Mutating an antibody Fv against a Mesorhizobium Rap1a domain protein

Target sequence: MKYIIAVAVVLVSSQASKAAEGTQLLGACRELVGGLHSNNQTKDGINVPNTFTSGLCMGSMEMLQALSQLRFQGESRPALALCVPTEVRTTQYARIVVKYLDAHPEELHQDGSYLAYMALNSAFPCKEAQSAK

Starting Fv: VH: DVQLQESGPSLVKPSQTLSLTCSVTGDSVSSKIWSWIRKFPGNRLEYMGFVNKRGRAYYNPSLKSRISITRDTSKNQYYLDLNSVTTEDTATYYCANFYLSYWGQGTLVTVSA VL: DIVLTQSPATLSVTPGNSVSLSCRASQSIDENLHWYQQKSHESPRLLIKYAQFLESGIPSRFSGSGSGTDFTLSINSVETEDFGMYFCQQDYGLIDTFGGGTKLEIK

The target was a Rap1a immunity protein domain-containing protein from an unclassified Mesorhizobium, possibly just one domain of it. The site covered the largely helical stretch from Thr91 to Glu107, plus His37, the Pro85 to Arg89 loop and the region around Ala123. Antibody residues carry a VH or VL label, the rest are the target's, and numbering is sequential along each chain. All structures and binding effects here were computed, with nothing measured.

The first candidate, VH F98E with VL S56E/Y92N, was a far poorer predicted binder than the start. VH Phe98 had packed against Lys99 and Ala103, VL Tyr92 had hydrogen bonded to His37 and Arg95, and VL Ser56 had only grazed Lys127. No reliable pose emerged, so explanations are inferences from the old contacts. Putting a charge where a hydrophobic ring had packed was one plausible cost.

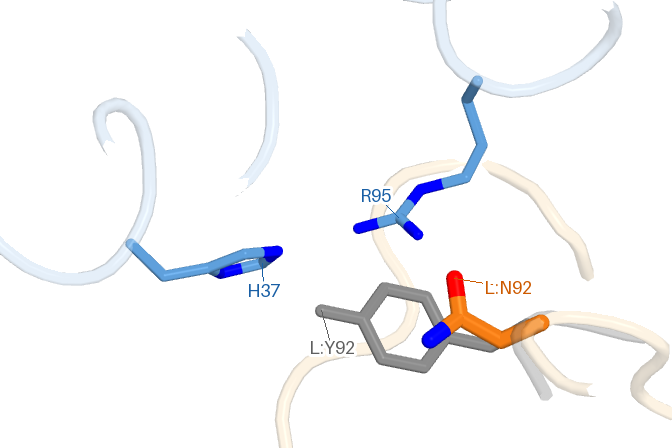
VL Y92N near His37 and Arg95, laid onto the earlier pose, with the old side chain gray, the new one orange and target residues blue. The close-ups each come from a single predicted structure, whose polar contacts are dashed; the discussion ignores those that don't recur across predictions.

With VH F98V and VL D91P/G93S, predicted affinity fell steeply and the binding mode became uncertain. All the replaced residues had touched Lys99, VL Asp91 and VL Gly93 through backbone hydrogen bonds. Proline and serine may have reshaped that part of CDR-L3, while valine offered less packing surface than phenylalanine.

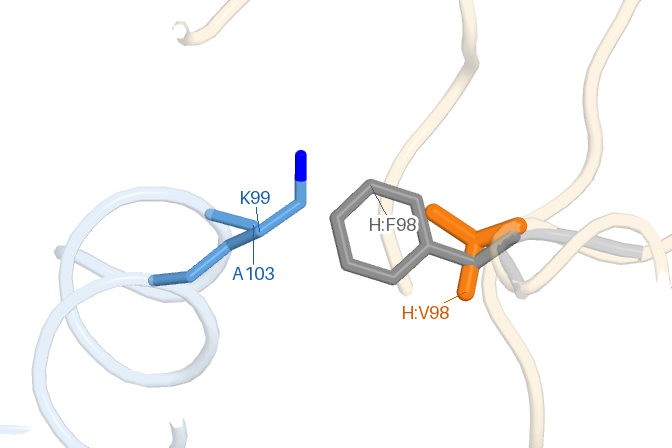
VH F98V beside Lys99 and Ala103, overlaid on the earlier pose.

The predicted effect of VH N52H/Y58N was strongly negative. VH Asn52 had hydrogen bonded to Glu106 and the backbone of Ala103, and VH Tyr58 had rested on Pro105. The model could not place this variant confidently. Histidine may not have matched the small amide's bonding geometry, and asparagine had no ring to lay against the proline.

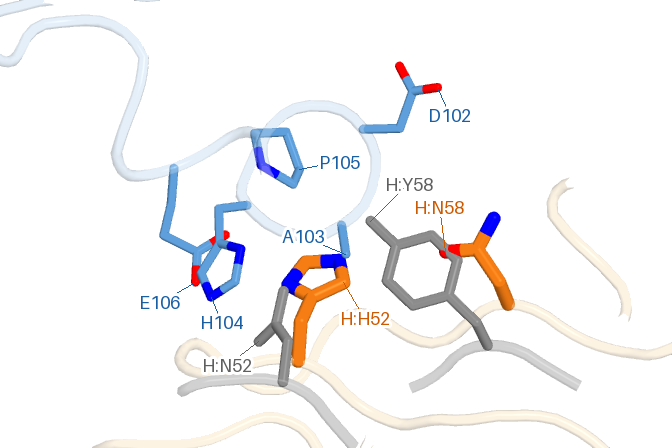
VH N52H/Y58N with the target stretch from Asp102 to Glu106.

VH Y99R with VL F53M/Y92D was predicted to destabilize the complex severely, and its pose was unresolved. VH Tyr99 had covered Ser122 and Ala123, and VL Phe53 had lain across Pro85, Glu87 and Val88. Those rings went together with VL Tyr92, so no single loss could be blamed, though arginine seemed an awkward partner for a small, uncharged patch.

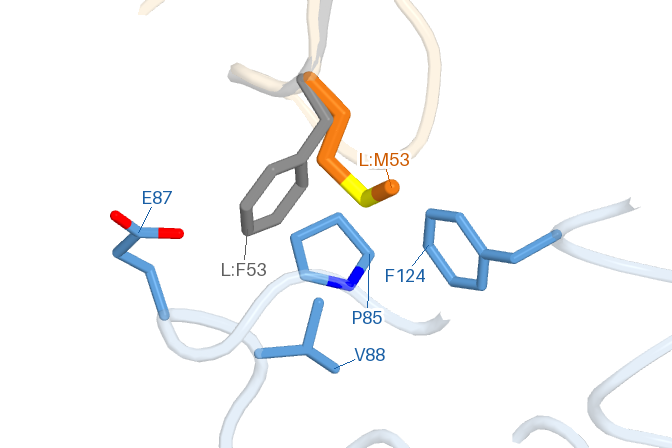
VL F53M on the earlier pose, with Pro85, Glu87, Val88 and Phe124.

VL Y50I, on its own, made a much poorer predicted binder. The tyrosine had packed against Gln92, Ile96, Ala123 and Phe124, bridging separate segments of the target. Isoleucine is also hydrophobic, yet gave no dependable pose. That suggested the position needed the reach and flat face of a ring.

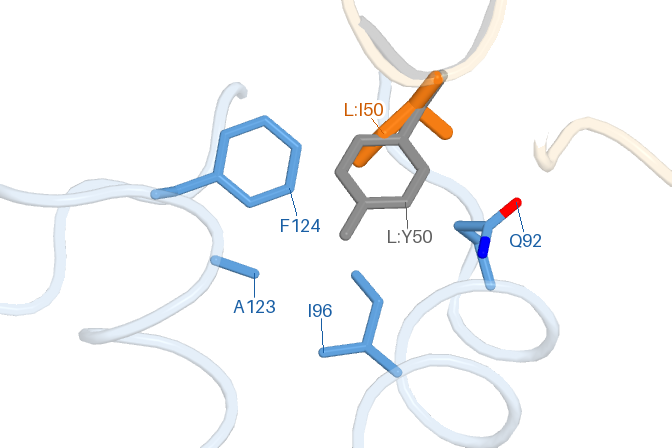
VL Y50I superimposed on the earlier pose among Gln92, Ile96, Ala123 and Phe124.

For VH R54N/Y99N with VL L94Y, predicted affinity dropped sharply. VH Arg54 had leaned on Glu106, VH Tyr99 on Ser122 and Ala123, and VL Leu94 on Asp102 and Ala103. The new contacts could not be determined. The asparagines may have been too short to keep the packing, or the tyrosine too bulky against the helix.

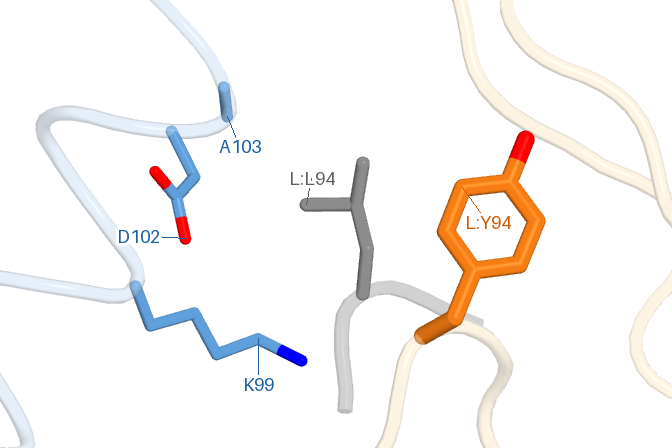
VL L94Y set onto the earlier pose near Lys99, Asp102 and Ala103.

Combining VH Y58F/Y99V with VL D91Y had a large negative predicted effect and left no trustworthy arrangement. Phenylalanine kept a ring available for Pro105, making it the mildest change chemically. Likelier costs were the shorter valine over Ser122 and Ala123, and a bulky neutral residue replacing the aspartate beside Lys99.

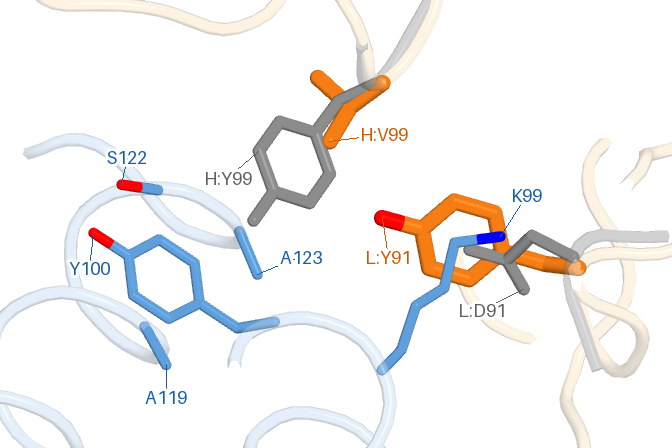
VL D91Y and VH Y99V placed on the earlier pose, with Lys99, Tyr100, Ser122 and Ala123.

VL F53L/D91Y/Y92L was predicted to destabilize the complex greatly, with its placement in doubt. The leucines gave up a ring on the Pro85 loop and side-chain hydrogen bonding to His37 and Arg95. VL D91Y was shared with the previous candidate, which made it a suspect without isolating it.

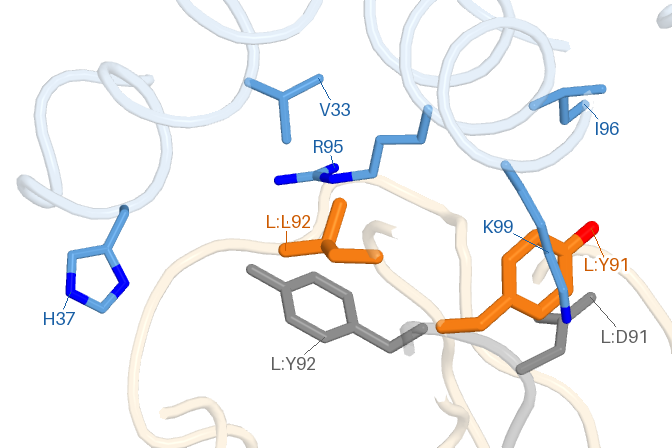
VL D91Y/Y92L with His37, Arg95, Ile96 and Lys99.

Next came VL Y50D/F53M/Y92W, a far poorer predicted binder that the model could not dock with confidence. Aspartate put a short, charged group where tyrosine had met Ile96 and Phe124. Given the isoleucine result, losing that ring might have been enough, whatever methionine did on the Pro85 loop or tryptophan near His37.

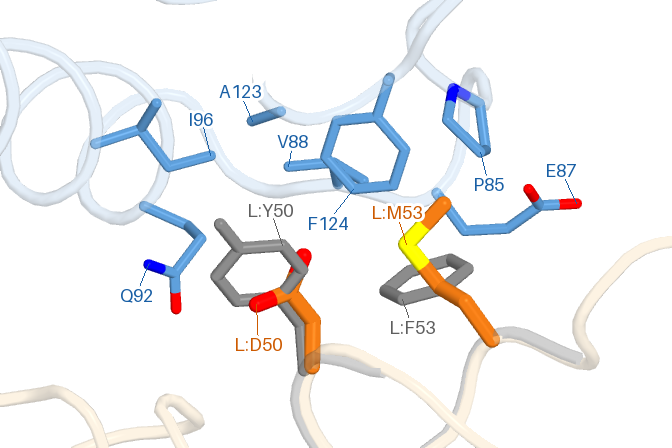
VL Y50D/F53M overlaid on the earlier pose, with Pro85, Val88, Ile96 and Phe124.

With VH R54Y alone, predicted affinity rose. Arginine had packed only on Glu106, whereas tyrosine lay against His104, Glu106 and Glu107 and hydrogen bonded to Glu107. A positive charge looks like the natural match for glutamates, but a broad ring with a hydroxyl apparently served better. Although VH Phe98 and VL Tyr50 lost their packing on Ala103 and Ala123 respectively, this became the best design so far and the basis for further mutation.

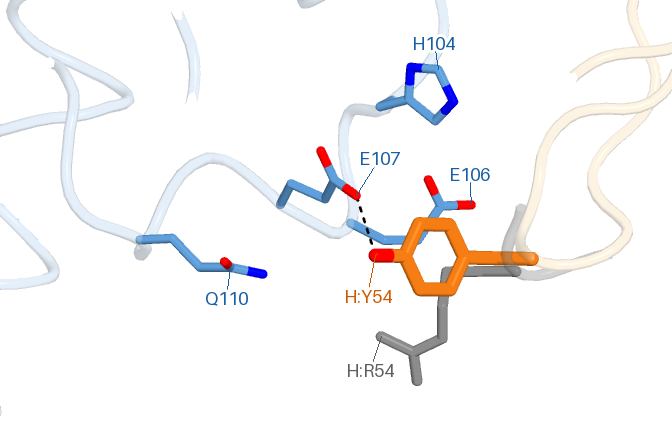
VH R54Y with His104, Glu106, Glu107 and Gln110.

VH K53T/Y54R made that design a much poorer predicted binder, with no credible pose. The reversion discarded the tyrosine's contacts, while threonine removed a lysine that had hydrogen bonded to Tyr100, packed on His104 and formed a salt bridge with Glu107. Since the starting Fv had accommodated VH Arg54, losing the lysine's length and charge probably added to the damage.

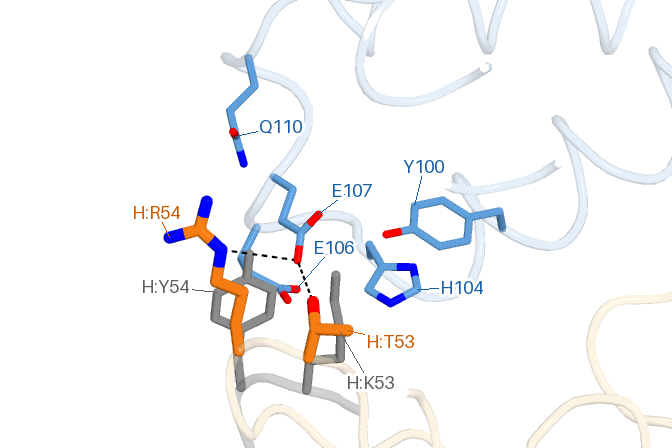
VH K53T/Y54R near Tyr100, His104, Glu106 and Glu107.

The predicted effect of VH F98T with VL D91T was heavily negative. Both original residues had packed on Lys99, and the variant's position on the target was unclear. Short, branched threonines probably supplied neither the cover for the lysine's hydrocarbon stem nor a negative charge near its tip.

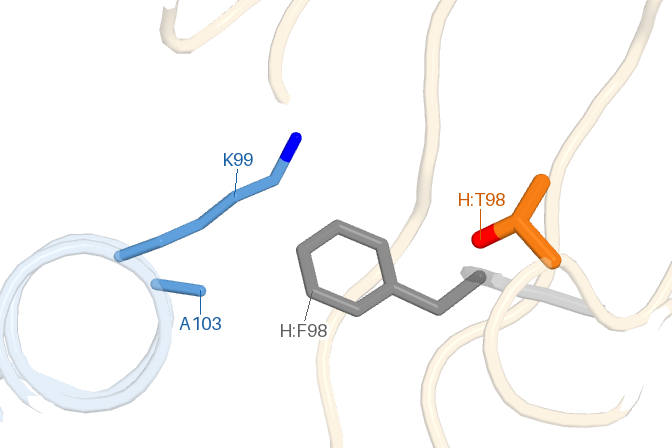
VH F98T laid onto the earlier pose beside Lys99 and Ala103.

VH F98W with VL S28L/N32S was predicted to stabilize the complex. The tryptophan kept Lys99 and extended to Tyr100 and Ala103. VL Leu28 packed on His37, where serine had made no lasting contact, and VL Ser32 preserved the hydrogen bond to Gln92. Elsewhere, VH Tyr58 gained packing on Ala103 and VL Glu31 a backbone hydrogen bond to Gln92. Extra nonpolar contact was a plausible cause, though the credit could not be divided. All three mutations joined VH R54Y in the best design so far.

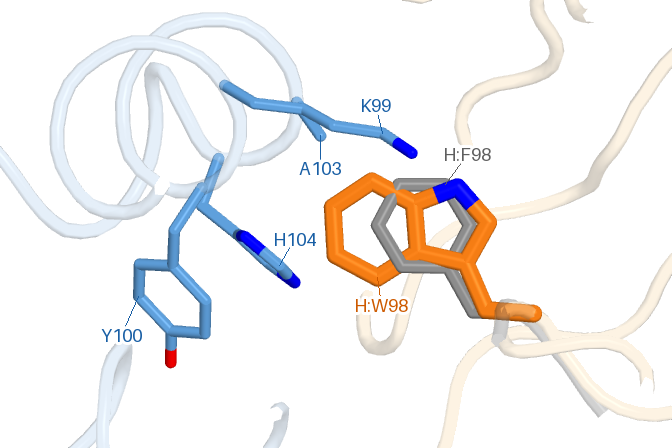
VH F98W against Lys99, Tyr100, Ala103 and His104.

Adding VH I33P and VL Y92N gave a better predicted binder, and both were kept. Locally, contact shrank: proline hardly reached His104, where isoleucine had packed, and asparagine kept a hydrogen bond to Arg95 but gave up His37. However, VH Trp98 now reached His104, VH Tyr58 hydrogen bonded to the Ala103 backbone, and VL Leu28 picked up Leu36. The smaller residues may have let their neighbors settle closer. VL Y92N had also been in the first candidate, so that loss probably reflected its companions or the different background.

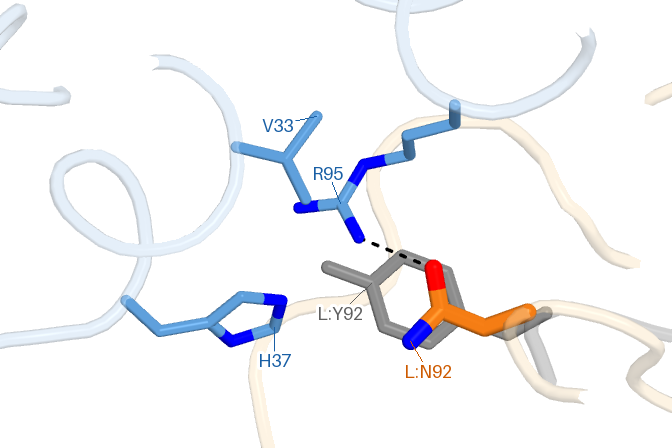
VL Y92N with Val33, His37 and Arg95.

Predicted affinity fell a long way with VH N52F and VL G93R, and no convincing pose remained. Phenylalanine could not reproduce the hydrogen bonds from VH Asn52 to Ala103 and Glu106. Arginine brought bulk and positive charge to where the glycine backbone had bonded to Lys99. Either change could have been responsible.

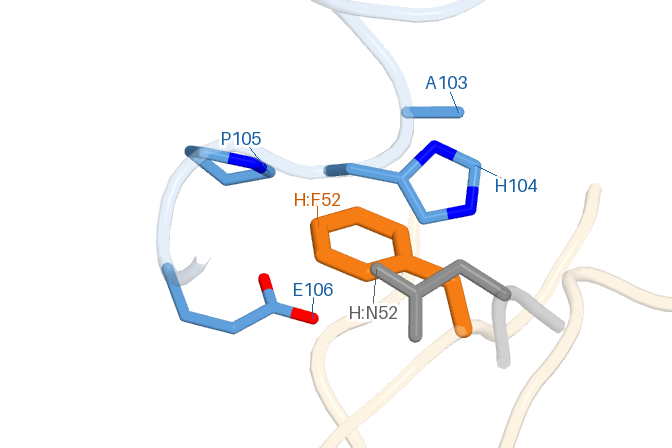
VH N52F near Ala103, His104, Pro105 and Glu106.

VH W98H with VL S32R/F53L was predicted to be strongly destabilizing, leaving the binding mode unsettled. Histidine was smaller and more polar than the tryptophan spanning Lys99 to His104. Arginine may have crowded Gln92, where serine had hydrogen bonded, and leucine again removed the ring from the Pro85 loop.

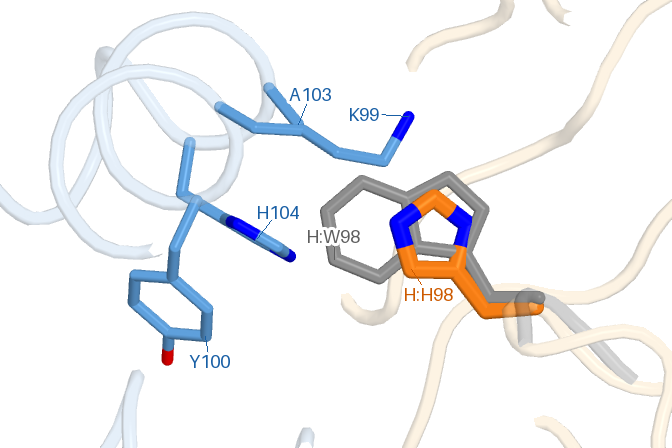
VH W98H superimposed on the earlier pose, with Lys99, Tyr100, Ala103 and His104.

The best design overall carried VH I33P/R54Y/F98W and VL S28L/N32S/Y92N. It was a far better predicted binder than the start, and its interface was modelled with confidence.

Final Fv: VH: DVQLQESGPSLVKPSQTLSLTCSVTGDSVSSKPWSWIRKFPGNRLEYMGFVNKYGRAYYNPSLKSRISITRDTSKNQYYLDLNSVTTEDTATYYCANWYLSYWGQGTLVTVSA VL: DIVLTQSPATLSVTPGNSVSLSCRASQLIDESLHWYQQKSHESPRLLIKYAQFLESGIPSRFSGSGSGTDFTLSINSVETEDFGMYFCQQDNGLIDTFGGGTKLEIK

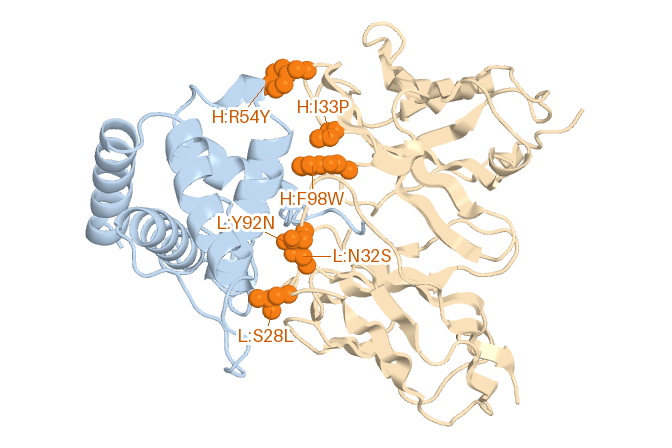
The whole final complex, with the target pale blue, the Fv pale orange and side chains that differ from the start as orange spheres.

For this target, the predictions favored broad aromatic side chains at the main packing positions. The clearest evidence came from single mutations, which supported VL Tyr50 against Ile96 and Phe124, and VH Tyr54 along His104 to Glu107. Evidence from combinations pointed to tryptophan at VH 98 across Lys99 to His104, tyrosine at VH 99 over Ser122 and Ala123, phenylalanine at VL 53 on the Pro85 loop, and leucine at VL 28 against Leu36 and His37.

Around those, the favored design kept matched polar partners: VH Asn52 for Ala103 and Glu106, VH Lys53 for Tyr100 and Glu107, and VL Asp91 and VL Gly93 beside Lys99. Its modelled salt bridges also included VL Asp30 to Arg95, VL Glu31 to Arg89, VL Asp96 to Lys99 and VH Arg56 to Glu106, none tested by mutation. Smaller residues were acceptable at VH 33, VL 32 and VL 92. The predictions argued against shrinking or charging the main packing rings, and against adding bulk at VH 52 or next to Lys99 in CDR-L3.